# Side-chain replacements in an antibody Fv against acyl carrier protein

The target was a bacterial acyl carrier protein: MTREEVLTLIRTHLADELAIEPGGITVETRFREDLEADSLDLYTLVQELEDTYGVQMSDEQAARILTVGQAVDFVLASGVADREPRT

The starting Fv, numbered sequentially along each chain, was: VH: EVQLVQSGAEVKKPGESLKISCKGSGYAFAKSALGWVRQMPGKGLEWMGDIDNSESDITYSEKFKVQVTISADKSISTAYLQWSSLKASDTAMYYCARHKSSRHYWGSNYFGYWGQGTLVTVSS VL: DIVMTQTPLSLSVTPGQPASISCRSSQSLVGSYGITSLHWYLQKPGQSPQLLIYKVSNLRSGVPDRFSGSGSGTDFTLKISRVEAEDVGVYYCSQFLQFPITFGQGTKVEIK

Here is the predicted structure of the unmutated complex.
């Protein structure tokens, strides 16, 4: 999985759940301040990441993820678990 | 890890009641949603109904609306499917499957995790 | 209700050869914001269904890249570029655009 694929997934999810245009969502976008996402909105993002990438995120880890870019970085750091067998 | 663990296989007679369960763990059950899916022997998948625990909303397939009751107990992260009077035609495998809660738009949804299934056999 | 129709219902494939499964819906699966609510599940023998492809073409993590999904509107295709023994099972397309949620009849894939 690439950074662009992860960003596209998160952007698309937020656009769907918040009924907004995906084009305005950047790595600098803040979930609460810029998108006015509440706790349910943020939880549906966590669930999307679980369903698609097999990511696990504790409540403490989720609380430290304040921007779209931080969510992308978390998924990329966790993506080792979904890797195919190595050489 | 996200898991959906269903209650064990059941062997029943026509006319008996039954309540089967699906326990969710490794995720926030109360902020999520579950669907129930039937698979008759040798047949495909049929959606029976759905419970959104965050919105406290239950939706039934018209086919199953008067035949089953869907419920949940959020305090023990468990959803239920129950019959007041079983028929032989209720013999099937029953799955629970998790999807996202949504206030506004369901079209981005799908069943991301499935339980192991509960085999229900109803015979005289 | 949205009717989902799969063809073929059964497919016997020589290992290493391609496979293709068609799914057609009775109405457009394109919802709000241009999102197409078409998903594929695989039920391996003796197992629960599992998510394989979501929103037409997106592979769930861990799904091999020999799988692909395509299509638009009402006409969708799942392809396996080179079928392997672990790919046997029943493939279901499904829509989640509106209740009632509906599935195709399933396509059983076997190795010959």
């Amino acid at each position: 999985m690439t950074r662009e694929e992860v960003l596209t997934l998160i952007r698309t999810h937020l656009a769907d759940e918040l009924a907004i245009e995906p084009g305005g969502i950047t790595v600098e976008t803040r979930f609460r301040e810029d998108l006015e996402a509440d706790s349910l909105d943020l939880y549906t993002l966590v669930q999307e990441l679980e369903d698609t990438y097999g990511v696990q995120m504790s409540d403490e880890q989720a609380a430290r993820i304040l921007t779209v870019g931080q969510a992308v970085d978390f998924v990329l750091a966790s993506g080792v678990a979904d890797r195919e067998p190595r050489t | 890890e996200v898991q959906l663990v269903q209650s064990g296989a059941e062997v029943k007679k026509p006319g008996e009641s039954l309540k089967i369960s699906c326990k969710g763990s490794g995720y926030a059950f109360a902020k999520s949603a579950l669907g129930w899916v039937r698979q008759m022997p040798g047949k495909g998948l049929e959606w029976m109904g759905d419970i959104d625990n965050s919105e406290s909303d239950i939706t039934y397939s018209e086919k199953f609306k008067v035949q089953v009751t869907i419920s949940a107990d959020k305090s023990i992260s468990t959803a239920y499917l129950q019959w007041s009077s079983l028929k032989a035609s209720d013999t099937a495998m029953y799955y629970c499957a998790r999807h996202k809660s949504s206030r506004h738009y369901w079209g981005s949804n799908y069943f991301g995790y499935w339980g192991q299934g509960t085999l229900v056999t109803v015979s005289s | 209700d949205i009717v989902m129709t799969q063809t073929p219902l059964s497919l016997s494939v020589t290992p290493g050869q391609p496979a293709s499964i068609s799914c057609r819906s009775s109405q457009s699966l394109v919802g709000s914001y241009g999102i197409t609510s078409l998903h594929w599940y695989l039920q391996k023998p003796g197992q629960s269904p599992q998510l394989l492809i979501y929103k037409v073409s997106n592979l769930r993590s861990g799904v091999p890249d020999r799988f692909s999904g395509s299509g638009s509107g009402t006409d969708f295709t799942l392809k396996i570029s080179r079928v392997e023994a672990e790919d046997v099972g029943v493939y279901y397309c499904s829509q989640f655009l509106q209740f009632p949620i509906t599935f195709g009849q399933g396509t059983k894939v076997e190795i010959k």

All structures and binding outcomes described here were predicted by computation, and none was measured experimentally.

## 1. Heavy-chain Lys100 to Thr

Heavy-chain Lys100, in CDR-H3, lay against target Gln47 and formed a salt bridge with Glu48. With threonine there, the Fv was predicted to bind far more weakly, and the starting design remained the incumbent. No reliable complex emerged, probably because a short, neutral side chain could not replace the ion pair.

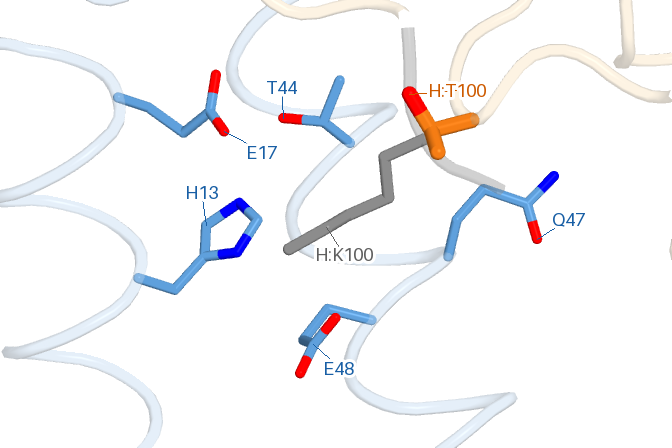
Heavy-chain Lys100 to Thr, with the old side chain gray, the new one orange, and target His13, Glu17, Thr44, Gln47 and Glu48 blue. Throughout, dashed lines are the polar contacts of just the one model drawn; a bond that most other predictions lack is treated as absent in the text.

## 2. Heavy-chain Arg103 to Trp, light-chain Arg60 to His

Heavy-chain Arg103 (CDR-H3) paired with target Asp38 and touched Leu40; light-chain Arg60 (CDR-L2) hydrogen-bonded to the target's Asp51 backbone and touched Thr52. Predicted binding was much weaker with both replaced. The mutant's placement was uncertain, but shedding positive charge plausibly hurt against this acidic surface.

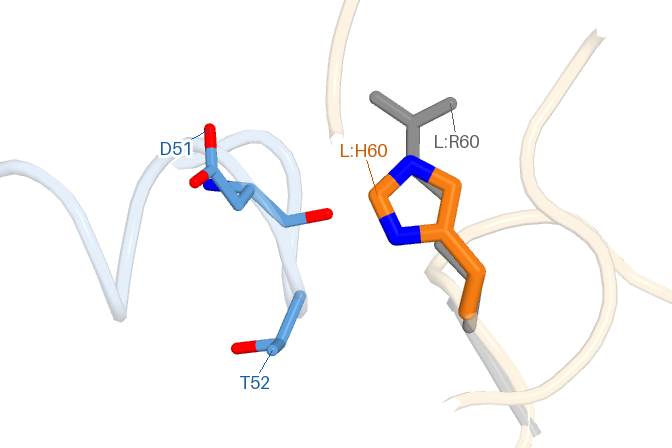
Light-chain Arg60 to His, overlaid on the earlier pose, with target Asp51 and Thr52.

## 3. Heavy-chain Ser108 to His

In CDR-H3, heavy-chain Ser108 rested on target Asp16 and hydrogen-bonded to Glu17. The histidine mutant was predicted to bind far more weakly. Its contacts could not be assigned, though the ring may have been too large for a site that suited a small hydroxyl.

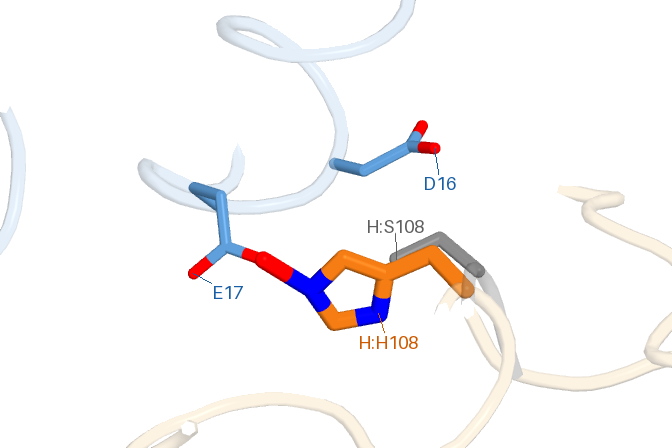
Heavy-chain Ser108 to His, with target Asp16 and Glu17.

## 4. Heavy-chain Ser108 to Phe and Tyr110 to Asn

This mutant changed the same serine along with heavy-chain Tyr110, which hydrogen-bonded to target Glu48 and leaned on Asp51. Modelled binding weakened sharply, leaving no dependable structure. Crowding by phenylalanine, the shorter reach of asparagine, or both could have been responsible.

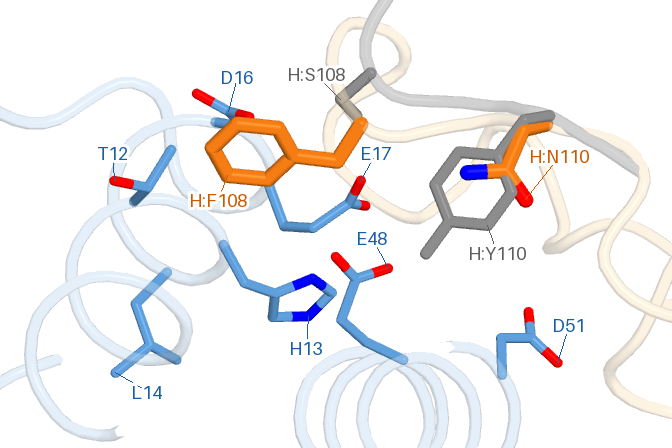
Heavy-chain Ser108 to Phe and Tyr110 to Asn, overlaid on the earlier pose, with target Thr12, His13, Leu14, Asp16, Glu17, Glu48 and Asp51.

## 5. Heavy-chain Tyr27 to Ile and His99 to Phe

Heavy-chain Tyr27 (CDR-H1) grazed target Tyr43 and Glu50, while heavy-chain His99 (CDR-H3) hydrogen-bonded through its backbone to target Gln47. The double mutant was predicted to bind much more weakly and could not be placed reliably. The contacts did not explain this, since neither original side chain engaged the target much.

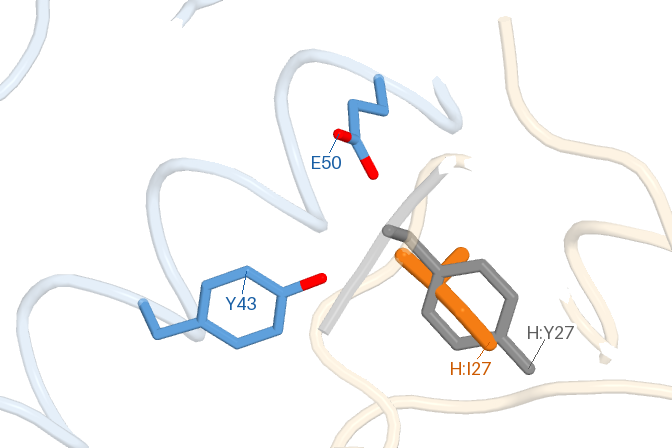
Heavy-chain Tyr27 to Ile, overlaid on the earlier pose, with target Tyr43 and Glu50.

## 6. Light-chain Ile35 to Asn

Light-chain Ile35, in CDR-L1, sat against target Asp16. The asparagine mutant was predicted to bind about as tightly as the incumbent and was not kept. Its amide hydrogen-bonded to Asp16, while heavy-chain Ser108 switched its hydrogen bond from target Glu17 to Asp16. The new bonding may only have repaid the cost of stripping water from polar groups.

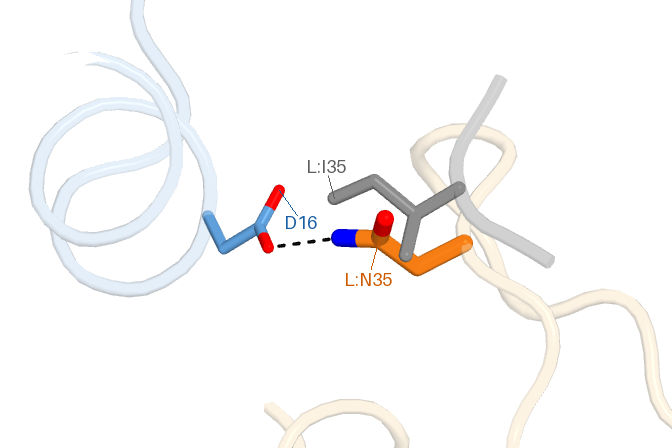
Light-chain Ile35 to Asn, with target Asp16.

## 7. Heavy-chain Ser32 to Thr and Lys100 to Gln

Heavy-chain Ser32 (CDR-H1) hydrogen-bonded to target Gln47, beside the lysine's salt bridge to target Glu48. Together the replacements gave far weaker predicted binding and an unresolved interface. Glutamine, though long, lacked the lysine's charge, and threonine's extra methyl group may also have interfered.

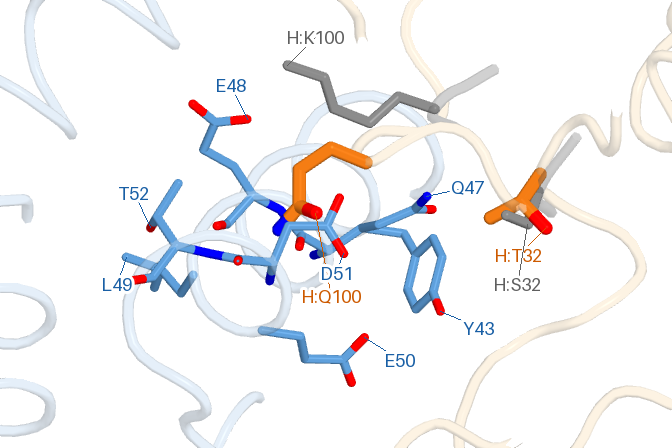
Heavy-chain Ser32 to Thr and Lys100 to Gln, overlaid on the earlier pose, with target Tyr43 and Gln47 through Thr52.

## 8. Heavy-chain Lys100 to Trp, light-chain Lys55 to Ser

Both lysines formed salt bridges with target Glu48, and light-chain Lys55 (CDR-L2) also paired with target Asp16. Without them, the Fv was predicted to bind far more weakly. No trustworthy arrangement was found, perhaps because Glu48 had lost its countercharges.

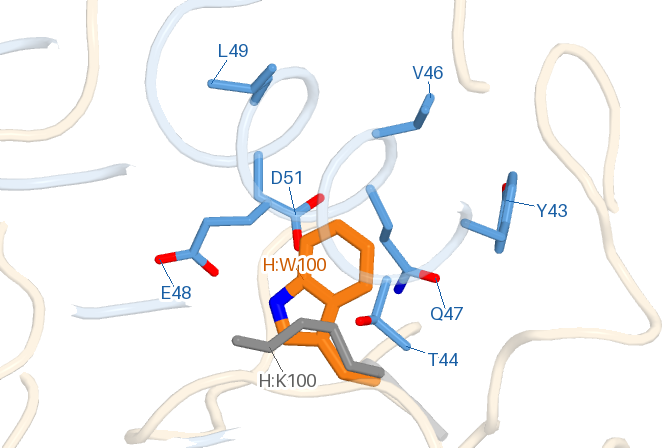
Heavy-chain Lys100 to Trp, overlaid on the earlier pose, with target residues including Tyr43, Gln47, Glu48 and Asp51.

## 9. Heavy-chain Arg103 to Glu and Tyr113 to Leu

Heavy-chain Arg103 paired with target Asp38; heavy-chain Tyr113, also in CDR-H3, lay on target Asp51 and hydrogen-bonded to the Glu50 backbone. Computed affinity fell steeply, and the new contacts were indeterminate. Glutamate would be expected to repel Asp38, although losing the aromatic ring could also have mattered.

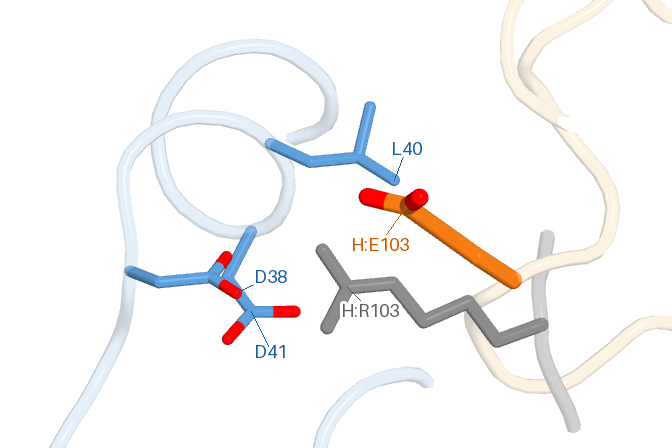
Heavy-chain Arg103 to Glu, overlaid on the earlier pose, with target Asp38, Leu40 and Asp41.

## 10. Heavy-chain Tyr113 to Gly

Here only the tyrosine contacting target Glu50 and Asp51 was replaced. The mutant was predicted to bind much more weakly, with no well-defined complex. Glycine offered nothing to lay against Asp51 and may also have loosened the base of CDR-H3.

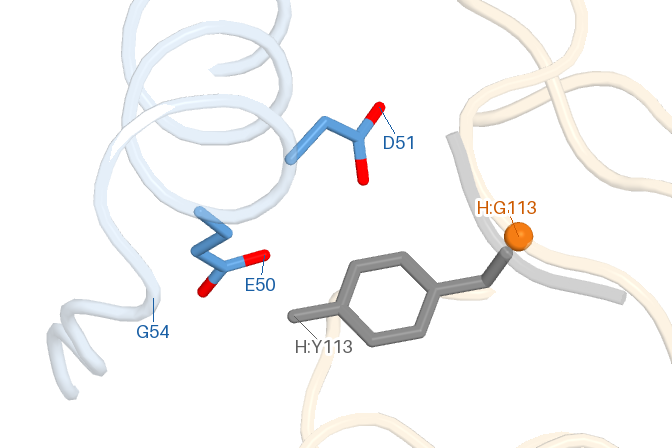
Heavy-chain Tyr113 to Gly, with target Glu50, Asp51 and Gly54.

## 11. Heavy-chain Ser54 to Gly, light-chain Ile35 to Asn

Heavy-chain Ser54 (CDR-H2) touched target Leu40, and light-chain Ile35 touched target Asp16. This mutant was predicted to bind more tightly and became the incumbent.

The asparagine and heavy-chain Ser108 again hydrogen-bonded to target Asp16, which heavy-chain Tyr105 now contacted. The glycine only brushed target Leu40, where heavy-chain Lys31 took over from Arg103. Because the asparagine alone had changed little, the gain probably required the glycine, which may have let the loops settle differently.

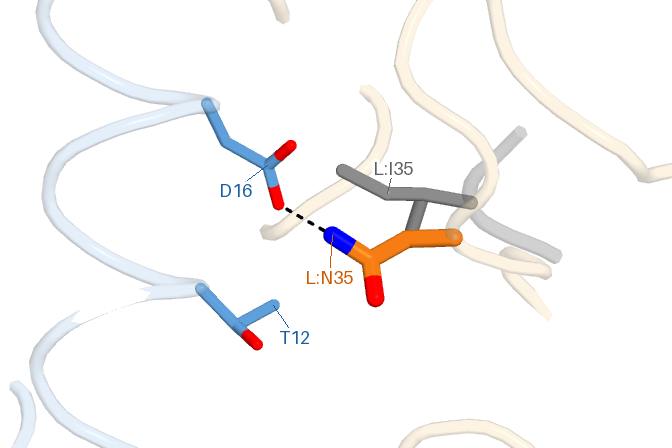
Light-chain Ile35 to Asn, with target Thr12 and Asp16.

## 12. Heavy-chain Tyr105 to Arg and Trp106 to Pro

Within CDR-H3, heavy-chain Tyr105 rested on target Asp16, whereas heavy-chain Trp106 had no persistent target partner. Predicted binding tightened, and both replacements were carried forward. Neither new residue held a stable contact, and heavy-chain Tyr110 slipped off target Asp51, so the contacts offered no explanation. Longer-range attraction to the acidic target or a stiffer loop were possibilities.

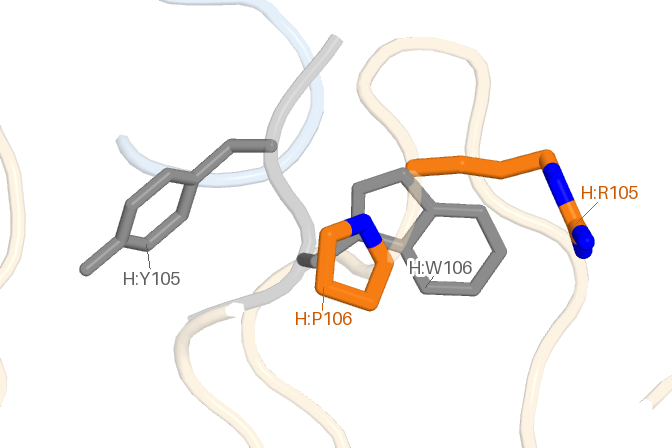
Heavy-chain Tyr105 to Arg and Trp106 to Pro, with the old binder overlaid on the new pose and no target residue near enough to draw.

## 13. Heavy-chain Arg105 to Tyr

Heavy-chain Arg105, which made no lasting target contact, reverted to tyrosine while the adjacent proline stayed. The result was predicted to bind far more weakly, and its geometry was uncertain. Arginine therefore mattered in the proline-containing loop, possibly through its charge, although tyrosine had been tolerated beside tryptophan.

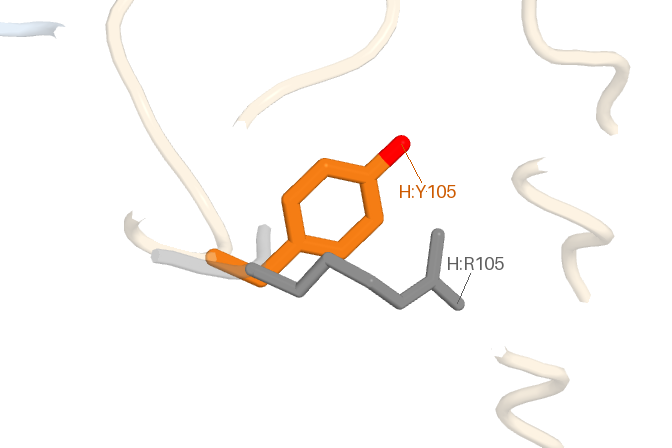
Heavy-chain Arg105 to Tyr, with no target residue near enough to draw.

## 14. Heavy-chain Tyr110 to Ala and Tyr113 to Asn

In the incumbent, heavy-chain Tyr110 hydrogen-bonded to target Glu48, and heavy-chain Tyr113 lay against target Asp51. Replacing both greatly weakened predicted binding. No convincing complex formed, and the smaller side chains presumably could not span the same distances.

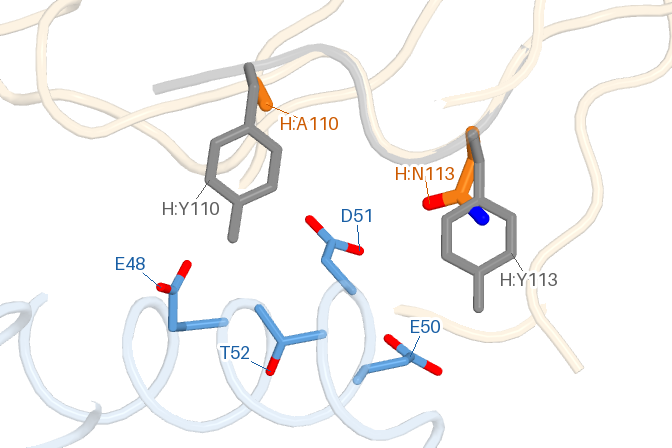
Heavy-chain Tyr110 to Ala and Tyr113 to Asn, overlaid on the earlier pose, with target Glu48, Glu50, Asp51 and Thr52.

## 15. Heavy-chain His104 to Lys, light-chain Asn35 to Ile

Heavy-chain His104 (CDR-H3) touched target Ala19, while light-chain Asn35 hydrogen-bonded to target Asp16. The mutant was predicted to bind much more weakly and had no settled orientation. The two effects could not be separated, but added positive charge evidently did not guarantee a gain.

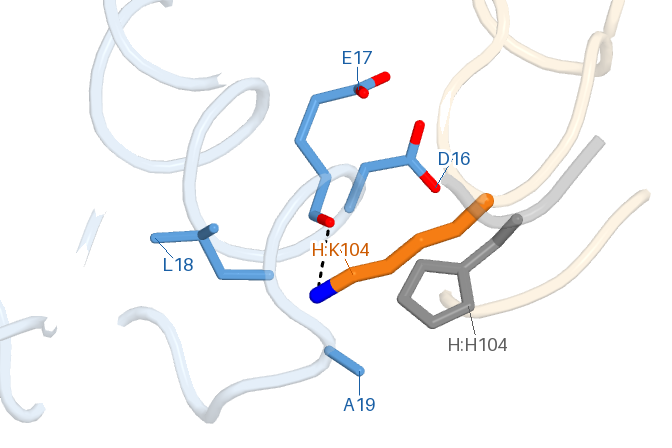
Heavy-chain His104 to Lys, with target Asp16, Glu17, Leu18 and Ala19.

## 16. Light-chain Tyr54 to Asn

Light-chain Tyr54, a framework residue, lay against target Leu9 and Thr52. With asparagine there, the Fv was predicted to bind more tightly and became the incumbent.

The amide hydrogen-bonded to target Thr52. Heavy-chain Tyr110 also gained a hydrogen bond to that threonine and settled against target Glu48 and Asp51, while heavy-chain Val2 left target Glu50. The smaller polar residue probably made room for a closer network around Thr52.

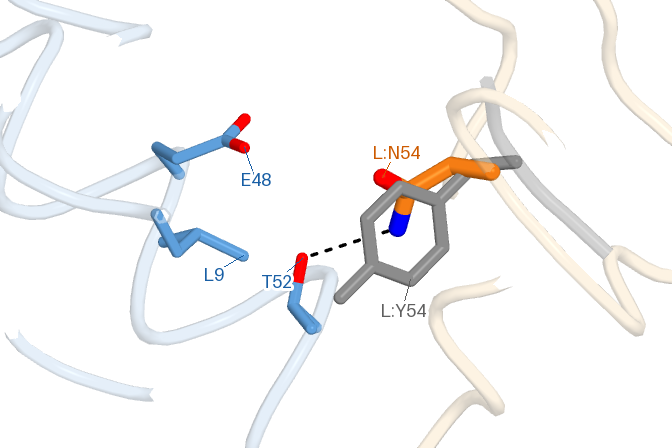
Light-chain Tyr54 to Asn, with target Leu9, Glu48 and Thr52.

## 17. Heavy-chain Lys100 to Gln, light-chain Asn35 to Tyr

By now heavy-chain Lys100 hydrogen-bonded to target His13 besides pairing with Glu48, and light-chain Asn35 hydrogen-bonded to target Thr12 and Asp16. Far weaker binding was predicted for this mutant. Its interface was undefined, but the missing charge was again a likely cause, perhaps compounded by tyrosine's bulk.

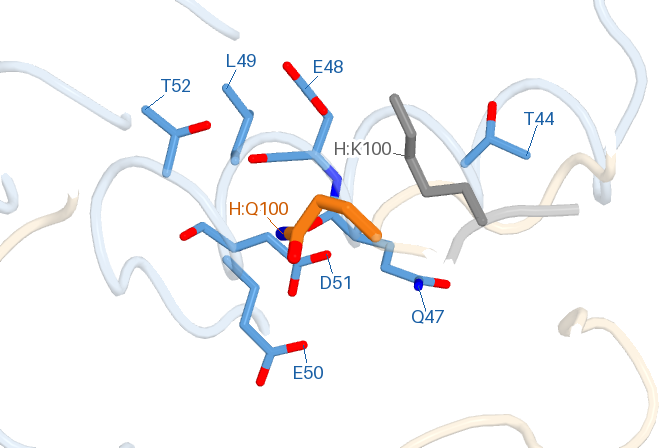
Heavy-chain Lys100 to Gln, overlaid on the earlier pose, with target Thr44 and Gln47 through Thr52.

## 18. Heavy-chain Gly54 to Tyr, light-chain Leu59 to Asp

Heavy-chain Gly54 skimmed target Leu40, and light-chain Leu59 (CDR-L2) scarcely reached target Thr52. The mutant was predicted to bind more weakly, so the incumbent stood.

The tyrosine rested on target Leu40; the aspartate hydrogen-bonded to the target's Met1 backbone but approached Glu5. Despite added contacts around target Thr52, heavy-chain Arg98 lost its salt bridge to target Glu50, and heavy-chain His104 left target Ala19. Repulsion from Glu5, or a shift forced by the larger ring, may have outweighed the gains.

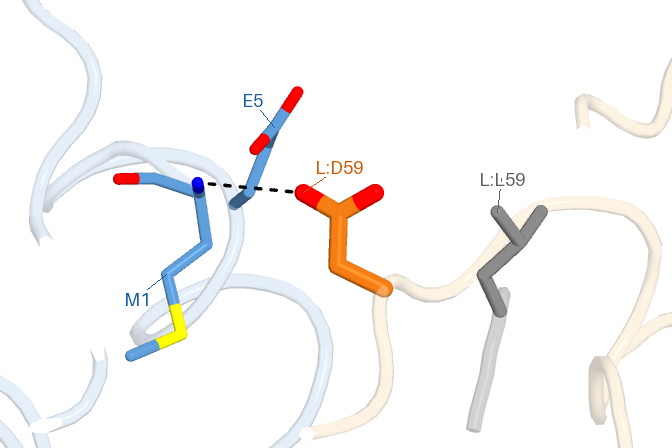
Light-chain Leu59 to Asp, with target Met1 and Glu5.

## What the predictions favored

Mutant 16 was the best design and was predicted to bind far more tightly than the starting Fv. It carried heavy-chain Gly54, Arg105 and Pro106 with light-chain Asn35 and Asn54.

Its sequence was: VH: EVQLVQSGAEVKKPGESLKISCKGSGYAFAKSALGWVRQMPGKGLEWMGDIDNGESDITYSEKFKVQVTISADKSISTAYLQWSSLKASDTAMYYCARHKSSRHRPGSNYFGYWGQGTLVTVSS VL: DIVMTQTPLSLSVTPGQPASISCRSSQSLVGSYGNTSLHWYLQKPGQSPQLLINKVSNLRSGVPDRFSGSGSGTDFTLKISRVEAEDVGVYYCSQFLQFPITFGQGTKVEIK

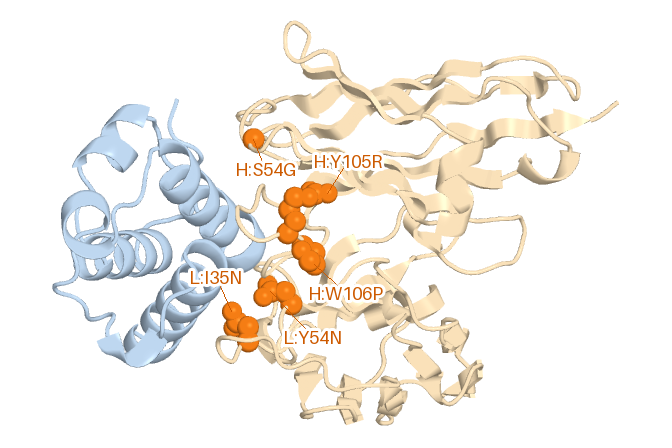
The final complex, with the target pale blue, the binder pale orange and side chains that differ from the start as orange spheres.

The predictions favored positive side chains facing the target's carboxylates: heavy-chain Lys100 and light-chain Lys55 at Glu48, heavy-chain Arg98 at Glu50 and Asp51, and heavy-chain Arg103 at Asp38 and Asp41. Heavy-chain Tyr110 and Tyr113 supplied aromatic surfaces against target Asp51. Compact hydrogen-bonding residues completed the fit, with heavy-chain Ser108 and light-chain Asn35 at target Asp16, heavy-chain Ser32 at target Gln47, and light-chain Asn54 at target Thr52. Heavy-chain Gly54 and the Arg105–Pro106 pair were favored despite little direct contact.

The clearest changes to avoid, each tested alone in the heavy chain, were exchanging Lys100 for a short neutral residue, enlarging Ser108, removing the Tyr113 side chain and restoring Tyr105 beside Pro106. Paired replacements also suggested keeping acidic side chains away from the target's own.